# Design notes: an antibody Fv against a helix-turn-helix domain protein from Bacillota

Target, a helix-turn-helix domain protein: MDNKNIIRELRVKRGLSQEELAEKVYVTRQAVSRWENGDTVPNTETLKLLSVLFEVSINTILGSPRKLICQCCGMPLDDSVLSREADGTFNEDYCKWCYTDGKYVYSSLDELIDFLADHISNEQFTSEQAREYLSKTLPELSHWKK

Starting binder, an Fv with heavy chain (HC) and light chain (LC): VH: EVQLVQSGAEVKKPGASVKVSCKASGYELTFSHTYWVRQAPGQGLEWIGEIWDFYGFSNFNEKFKSRATLTVDTSTSTAYLELSSLRSEDTAVYYCARDETDTYWGQGTLVTVSS VL: DIQMTQSPSSLSASVGDRVTITCKASQNIRLFLAWFQQKPGKAPKGLIRSADYLYSGVPSRFSGSGSGTDFTLTISSLQPEDFATYYCQQESPFGSTFGQGTKVEIK

Modelled complex:
């Protein structure tokens, strides 16, 4: 229910009719109509085509059912901060600051902790508290868990 | 559809404070990244600072760090910029902005600081 | 502290012209640069993020390129609605700066 209007919004923003969208992703107009009414959900292959066409993540198309976090630095992710692969497709595991041009930016966990502690601390969350928090949470992220 | 609606124009005296609001409609601010920009008359854009609601931290242009405070009230989907110790050179249009799939900007709030 | 320098500060052009605006960062910012358009009395409008990624709804005549310290915004065929001031912005999760702007005027 909550995600049925997202495809419609993306289509209308691009100035596409249901038929034009259907042609671009190789389905019938009736299939597009059923998605937009909430009767069906696009299959995996069609979601990939919609993601490329609309330049948004599959998670966004589905109404953001997963709360994505960067597996390197732990920051929450939306489409504006998601990393991209060299071919321009989204990588939903990393933010664009941790994974750029097919390469990981930080070479060690200590390097990342030093950087983050300097930048996320404030009056309510001191540099020492930030280091302690990051030292406990970041090693559990898949990027560092080896 | 996301819209950012800012509070109305303000006239302040030097030394006072101003609090500009930015209300978001059509979405929840719990994953919001909101930033603030100002533009003095006839001048370019100047980045003031940003707030990440999820981590509860703010980051500022060094120029404003001692005088600016950013907050978010998630119950009302409203972000706030407070700027203290106002001077005449703080006269500007103040904008809130968000980036997601697209960029969204408030309509701007004129703050005039004069004696 | 990163400084962003745009060139030129202003230019005059005709409808149909190819327009190129450059932005130079004082240090390596990799791909983390955005471009904005602003018309008088209006809020800025996002054009490009991450050096070359067009925001949704931005016409394909706009393109961005560059990495490291040197970046370019190109308008392949200037349209009447493109007369505006353009700004680059260094993207960061932890602080940012704008270039001083480039005014594109009708010749």
């Amino acid at each position: 229910m909550d995600n049925k209007n997202i495809i419609r919004e993306l289509r209308v923003k691009r100035g596409l009719s249901q038929e034009e969208l259907a042609e671009k992703v190789y389905v019938t107009r009736q299939a597009v109509s059923r998605w937009e009414n909430g009767d069906t959900v696009p299959n995996t292959e069609t979601l990939k085509l919609l993601s490329v066409l609309f330049e948004v993540s599959i998670n966004t198309i589905l109404g953001s059912p997963r709360k994505l976090i960067c597996q390197c630095c732990g920051m929450p992710l939306d489409d504006s901060v998601l990393s991209r692969e060299a071919d321009g497709t989204f990588n939903e595991d990393y933010c664009k600051w941790c994974y750029t041009d097919g390469k990981y930016v930080y070479s060690s966990l200590d390097e990342l902790i030093d950087f983050l502690a300097d930048h996320i601390s404030n009056e309510q969350f001191t540099s020492e508290q930030a280091r302690e928090y990051l030292s406990k949470t970041l090693p559990e992220l898949s990027h560092w868990k080896k | 559809e996301v819209q950012l609606v800012q509070s109305g124009a303000e006239v302040k005296k030097p030394g006072a404070s101003v609090k500009v609001s930015c209300k978001a409609s059509g979405y929840e601010l719990t994953f919001s990244h909101t930033y603030w920009v100002r533009q003095a008359p006839g001048q370019g854009l100047e980045w003031i600072g940003e707030i990440w609601d999820f981590y509860g931290f703010s980051n500022f242009n060094e120029k404003f760090k001692s005088r600016a405070t950013l907050t978010v009230d998630t119950s009302t989907s409203t972000a706030y910029l407070e700027l203290s110790s106002l001077r005449s050179e703080d006269t500007a249009v103040y904008y809130c902005a968000r980036d997601e799939t697209d960029t969204y900007w408030g309509q701007g709030t004129l703050v005039t600081v004069s004696s | 502290d990163i400084q962003m320098t745009q060139s030129p500060s202003s230019l005059s052009a005709s409808v149909g012209d190819r327009v190129t605006i450059t932005c130079k960062a004082s240090q390596n910012i990799r791909l983390f640069l955005a471009w904005f358009q602003q018309k008088p009395g209006k809020a800025p409008k996002g054009l490009i993020r991450s050096a070359d990624y067009l925001y949704s709804g931005v016409p394909s005549r706009f393109s961005g390129s560059g990495s490291g310290t040197d970046f370019t915004l190109t308008i392949s065929s200037l349209q009447p609605e493109d007369f505006a001031t353009y700004y680059c912005q260094q993207e960061s999760p932890f602080g940012s700066t704008f270039g001083q702007g480039t005014k594109v005027e009708i010749k």

Residues were numbered sequentially along each chain as shown, not by an antibody scheme. Every structure and outcome here is computational: a structure prediction model scored each interface, that score decided each verdict, and no assay was run.

The modelled site on the target joined a loop region to a helix. The loop residues C73, G74, M75, P76 and W97 and the helix residues F115, L116 and I120 made a largely nonpolar surface. Charged residues surrounded it: K13, E55, D78, D79, R84, K96 and D101. In the starting model, the heavy chain set F31, W52, F54, Y55 and F57 against M75, P76, I120 and nearby K67, while its D102 formed a salt bridge with the target's K13. On the light chain, F32 and P93 lay against W97, F94 sat on F115, L116 and H119, and D52 and E91 formed salt bridges with R84 and K96.

1. The first step combined HC Y55W in CDR-H2 with LC L31S in CDR-L1. The pair was inferior by the score, so the parent sequence stayed as it was. In the parent, HC Y55 rested on the target's M75, and LC L31 only grazed T100 and D101. The variant had no reliable modelled pose, so its contacts could not explain the result. Both replacements were plausible on paper, since tryptophan offers a larger aromatic surface and serine can hydrogen-bond near a polar edge.

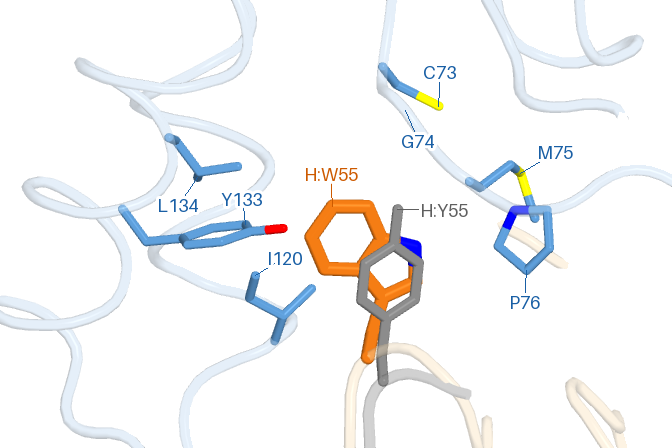
HC Y55W, old side chain gray and new one orange, laid onto the earlier design's pose, with target residues including M75, P76 and I120 in blue. Dashes in these pictures mark polar contacts in a single prediction; a bond that most other predictions lack is treated as absent in the text.

2. The next step made three light-chain replacements: F32S in CDR-L1, Y53D in CDR-L2 and P93R in CDR-L3. The variant was less likely to bind, by the model, and was not carried forward. F32 had covered the target's K96, W97 and T100, and P93 had also touched W97. The Y53 side chain had hydrogen-bonded to the backbone of E55 and packed against E55, R84 and F90. The new side chains could not be placed with confidence. One likely factor is the loss of nonpolar surface beside W97, though the three effects cannot be separated.

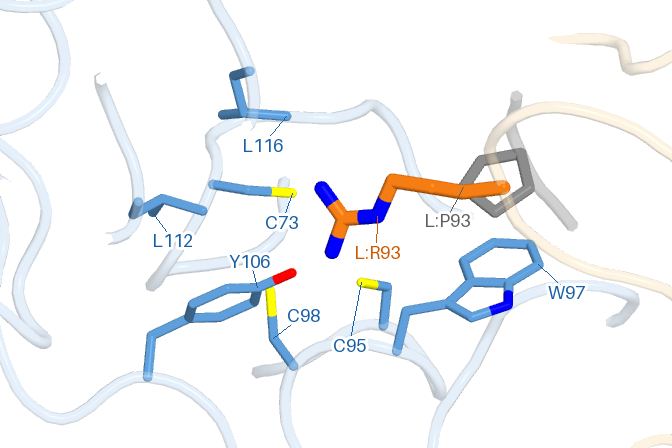
LC P93R beside target residues including C73, W97 and L116.

3. HC Y55W and LC L31S then returned, joined by LC P93M. This combination was expected to be a much stronger binder than the parent sequence, and all three replacements were carried forward. W55 reached both M75 and I120 on the target, S31 hydrogen-bonded to D101, and M93 touched M75, W97 and L116, where P93 had met only W97. The pose also shifted. HC F54 gained M75 and the backbone of LC E91 gained a hydrogen bond to W97, while LC D52 lost its salt bridge with R84 and LC Y53 its hydrogen bond to E55. The first step had lacked only P93M, so methionine made the difference in this setting, probably because its longer nonpolar side chain covers more of the greasy surface.

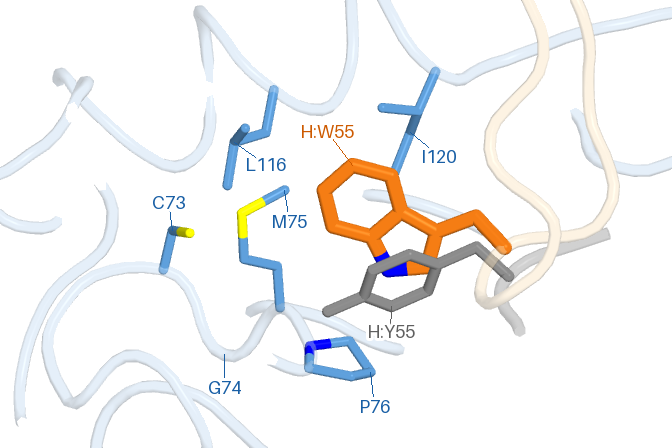
HC Y55W beside target residues including M75, L116 and I120.

4. Here HC R98Y in CDR-H3 was combined with LC F32V and LC F94D. The result was predicted to be strongly harmful, and the parent sequence was kept. R98 had formed a salt bridge with the target's D78, F32 had packed on W97 and T100, and F94 had covered F115, L116, H119 and I120. No trustworthy pose was available for the variant. Aspartate at LC 94 would put a negative charge against a mostly nonpolar patch, which may account for part of the loss, but the set does not show how much each replacement cost.

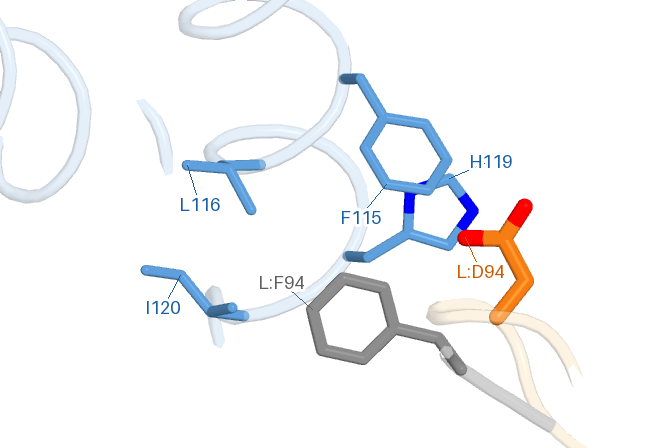
LC F94D, laid onto the earlier design's pose, beside the target's F115, L116, H119 and I120.

5. HC S32L in CDR-H1 came together with LC S92Q in CDR-L3. The pair was superior by the score, and both replacements entered the parent sequence. HC S32 had hydrogen-bonded to the target's D78; L32 instead packed on P76, L77 and D78. HC T30 picked up a hydrogen bond to D78, while LC M93 let go of M75. At LC 92, serine and glutamine alike only brushed W97. The added nonpolar contact from L32 is a reasonable explanation, although neither replacement was tested alone.

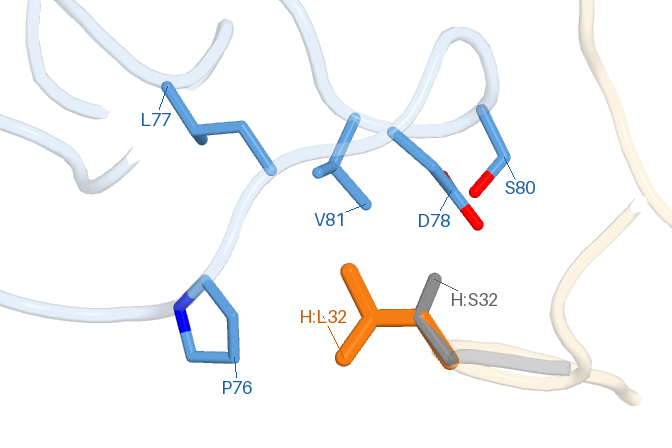
HC S32L beside target residues including P76, L77 and D78.

6. Three heavy-chain replacements followed: H33Q in CDR-H1, F57V in CDR-H2 and T101P in CDR-H3. Together they were predicted to be helpful, and all were carried forward. Position 33 had no steady contact with the target before or after. F57 had touched H119 and I120, whereas the smaller V57 kept only I120. At position 101, the contact moved from the target's E55 to D79. LC S56 also gained a hydrogen bond to R14. These modest changes do not clearly explain the improvement.

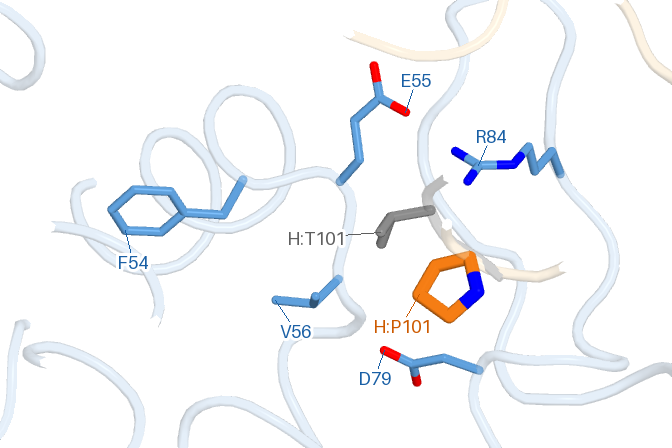
HC T101P beside target residues including E55 and D79.

7. HC L29F, LC F32L and LC E91D made up the next set. It was predicted to be harmless but no improvement, so the parent sequence stayed in place. HC 29 had no steady target contact with either side chain. LC L32 kept T100 but lost W97, which F32 had also covered. D91 retained the backbone hydrogen bond to W97 and added a salt bridge with K96. Leucine is smaller than phenylalanine but still nonpolar, which may be why the exchange at LC 32 was tolerated in this company.

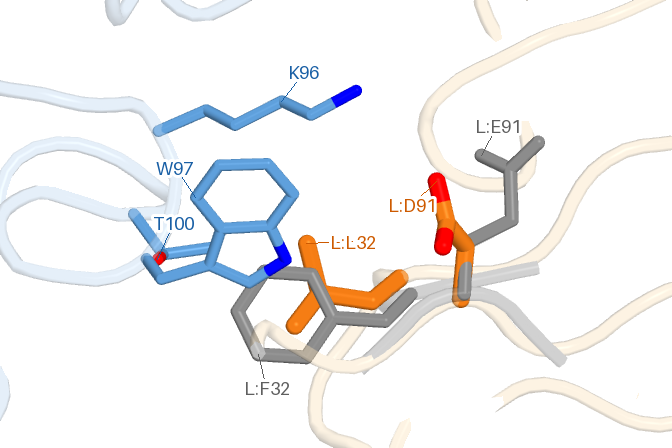
LC F32L and LC E91D beside the target's K96, W97 and T100.

8. LC R49M, in the framework, was joined by LC Y53R and LC F94R. The model judged this variant far less likely to bind, and none of it was kept. R49 had packed on the target's R84 despite their like charges, Y53 had rested on G88, and F94 had covered F115, L116, H119 and I120. The variant's pose was too uncertain to read. Arginine at LC 94 would bring charge to a largely nonpolar patch, a plausible cost, but the other two replacements may have contributed.

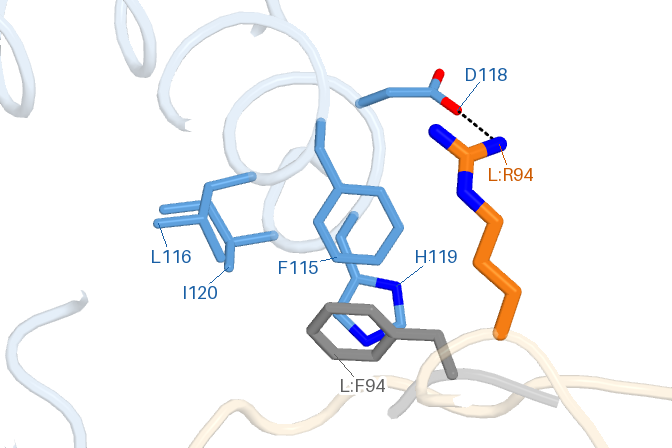
LC F94R beside target residues including F115, L116, H119 and I120.

9. HC E100G and HC D102E, both in CDR-H3, were paired with LC E91D. By the score, the variant was level with the parent sequence, which remained unchanged. E100 had packed on the target's S80 and formed a salt bridge with K96; G100 merely grazed S80. D102 had bridged to K13 while sitting near the like-charged E55, and E102 made no steady contact. D91 preserved the backbone hydrogen bond to W97. HC W52 also lost V81, and HC Y104 its hydrogen bond to K13. The missing salt bridges brought no net predicted penalty, which suggests that they added little here.

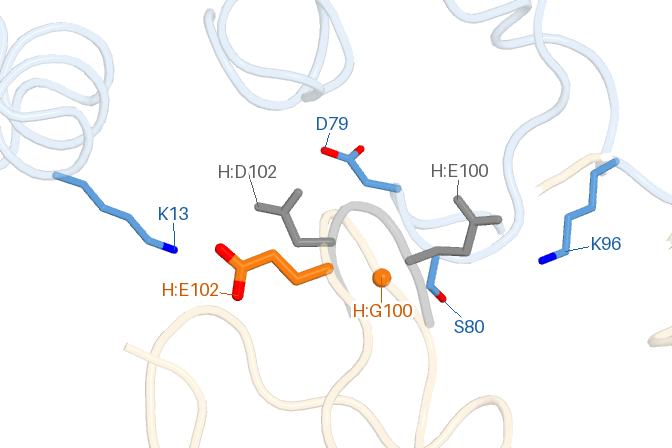
HC E100G and HC D102E beside the target's K13, D79, S80 and K96.

10. The heavy chain next received L32D, G56N and E100H. This set was expected to bind about as well as the parent sequence, and it was not adopted. L32 had packed on the target's P76, D78 and V81, while D32 barely reached M75 and D78. N56 formed a backbone hydrogen bond to N122, and H100 lost the salt bridge that E100 had made with K96. Elsewhere, HC F54 gained G74 and HC W55 gained C73, while HC Y27, W52 and Y104 each lost a contact. New contacts may have offset the lost ones, but the set does not settle it.

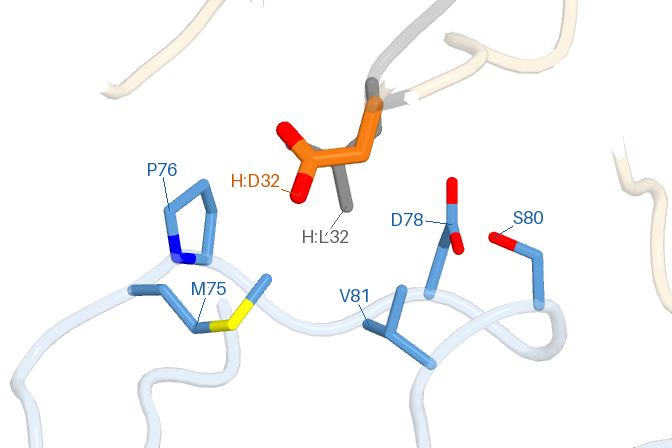
HC L32D beside target residues including M75, P76 and D78.

11. HC P101A, HC D102L and LC R49L were then introduced together. The outcome was neutral by the model, and the parent sequence was retained. All three new side chains lacked steady target contact. P101 had touched D79, D102 had bridged to K13, and R49 had packed on the like-charged R84. LC E91 gained a salt bridge with K96, while HC Y27 lost T60 and HC W52 lost V81. Removing the like-charge approach of R49 to R84 could have balanced some of the losses, though this remains a guess.

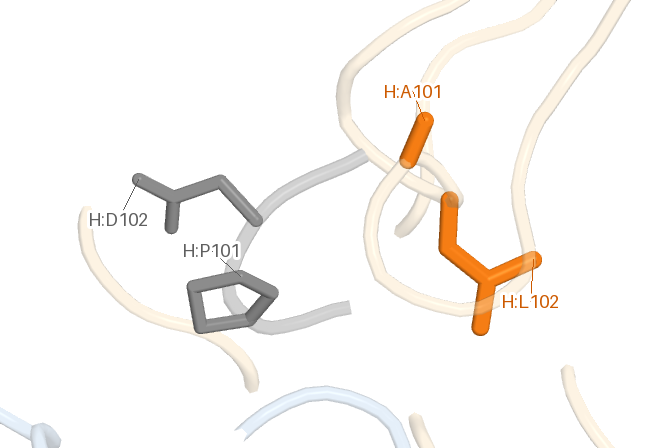
HC P101A and HC D102L, with the old binder laid onto the new pose and no target residue close enough to be drawn.

12. HC D53G in CDR-H2 was combined with HC E100G and LC F32L. The variant was superior by the score, and all three replacements joined the parent sequence. D53 had made no steady contact, and neither did G53. G100 gave up the salt bridge with the target's K96, while LC L32 covered K96, W97 and T100. As the pose shifted, HC F31 gained P76, HC F54 gained G74 and HC W55 gained C73; HC Y27, T30 and L32 each lost a contact. E100G and F32L had each appeared earlier in a neutral set, but D53G was never isolated, so the gain belongs to the combination. Greater nonpolar contact by the heavy chain may have helped.

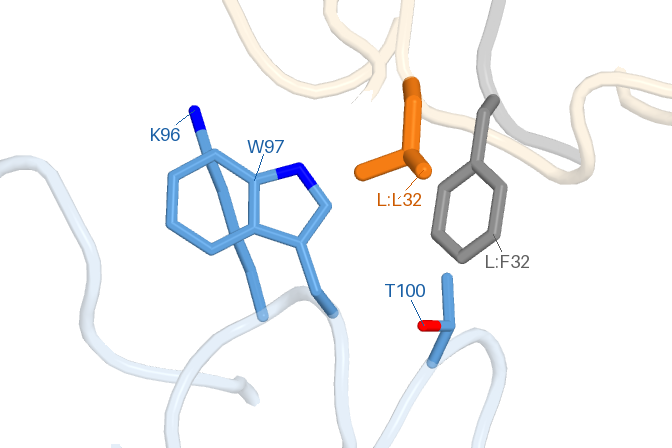
LC F32L beside the target's K96, W97 and T100.

13. This step brought HC V57F, LC R49H and LC M93Y. It was predicted to be severely harmful, and the parent sequence stood. On paper, contacts had grown at each position: F57 touched H119 as well as I120, H49 packed on R84, and Y93 met C73, W97, F115 and L116, where M93 had met W97. Yet HC W55 lost both C73 and M75. The bulkier aromatic ring at LC 93 may have crowded W55, but the other replacements could also have played a part.

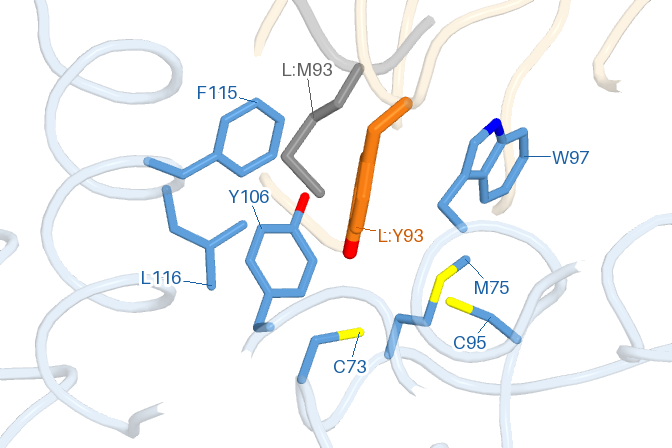
LC M93Y beside target residues including C73, M75, W97, F115 and L116.

14. HC D102E and HC T103S changed two neighbors in CDR-H3. The pair was expected to make no real difference to binding, and it was not carried forward. None of the side chains, old or new, had steady contact with the target. Both exchanges were also conservative: glutamate keeps aspartate's negative charge, and serine keeps threonine's hydroxyl. A neutral result fits that picture.

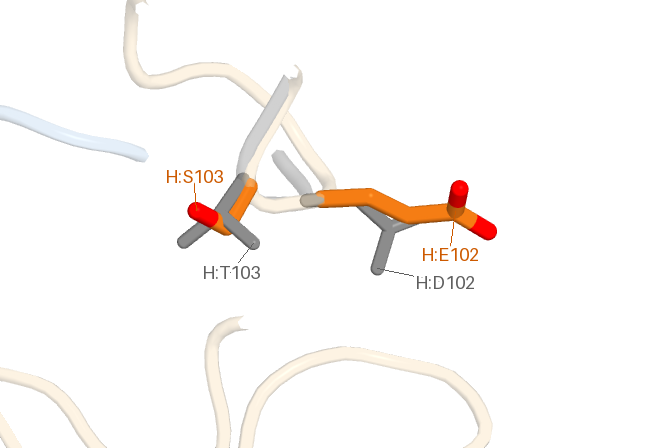
HC D102E and HC T103S, with the old binder laid onto the new pose and no target residue close enough to be drawn.

15. HC P101T was tested with LC S50K in CDR-L2. The variant was expected to be a weaker binder, so the parent sequence was unchanged. T101 grazed the target's D79, where P101 had grazed S80. K50 formed a salt bridge with D101, and LC R49 gained one with E55, but LC E91 lost its salt bridge with K96. S50 had lain close to R84 and K96, so a new positive charge there may have been unfavorable despite the salt bridges gained.

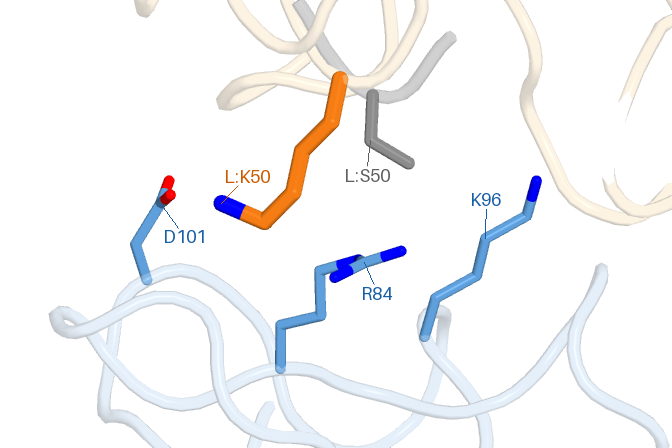
LC S50K beside the target's R84, K96 and D101.

The best design overall was the parent sequence established in step 12, and it was expected to be a much stronger binder than the starting Fv.

Final design: VH: EVQLVQSGAEVKKPGASVKVSCKASGYELTFLQTYWVRQAPGQGLEWIGEIWGFWGVSNFNEKFKSRATLTVDTSTSTAYLELSSLRSEDTAVYYCARDGPDTYWGQGTLVTVSS VL: DIQMTQSPSSLSASVGDRVTITCKASQNIRSLLAWFQQKPGKAPKGLIRSADYLYSGVPSRFSGSGSGTDFTLTISSLQPEDFATYYCQQEQMFGSTFGQGTKVEIK

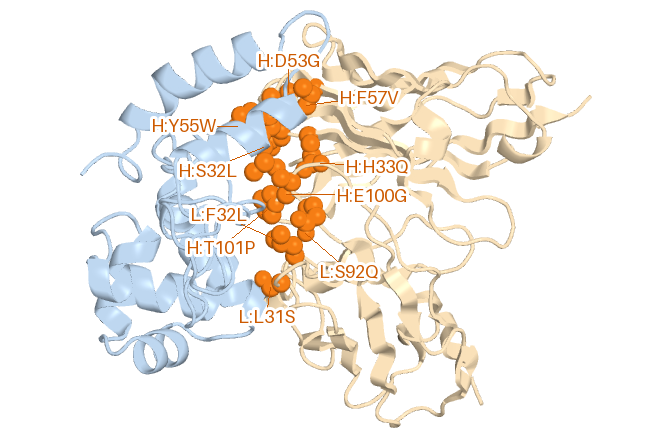
The whole final complex, target pale blue and binder pale orange, with side chains that differ from the start as orange spheres.

Taken together, the predictions favored a nonpolar core with selected polar contacts around it. LC 94 called for phenylalanine against the target's F115, L116 and H119; aspartate and arginine there each appeared in a badly losing set. LC 93 favored methionine against W97. It outperformed proline when HC W55 and LC S31 were present, while arginine and tyrosine appeared only in losing sets. HC W55 spanned C73, M75, L116 and I120 in the final model, but its value seemed to depend on its neighbors, because it did not help when LC 93 was still proline.

LC 32 favored a nonpolar side chain of good size beside K96, W97 and T100. Leucine was accepted, whereas serine and valine came only in losing sets. At the polar edge, HC R98 was worth keeping for its salt bridge with D78, LC S31 for its hydrogen bond to D101, and LC Y53 for its packing on E55 and R84, though none of these was tested in isolation. LC 91 accepted either acidic residue near K96. Lysine at LC 50, close to R84 and K96, was best avoided.

Other positions were more forgiving. HC 100 and HC 102 lost salt bridges without a clear predicted cost, and HC 32 accepted aspartate in a neutral set even though leucine had arrived with a gain. HC 57, HC 101 and LC 49 remained unresolved, because their replacements always came in mixed company. The predictions therefore favored protecting the nonpolar contacts first, keeping charge away from the F115 and L116 patch, and not assuming that a larger side chain or an extra contact would improve the fit.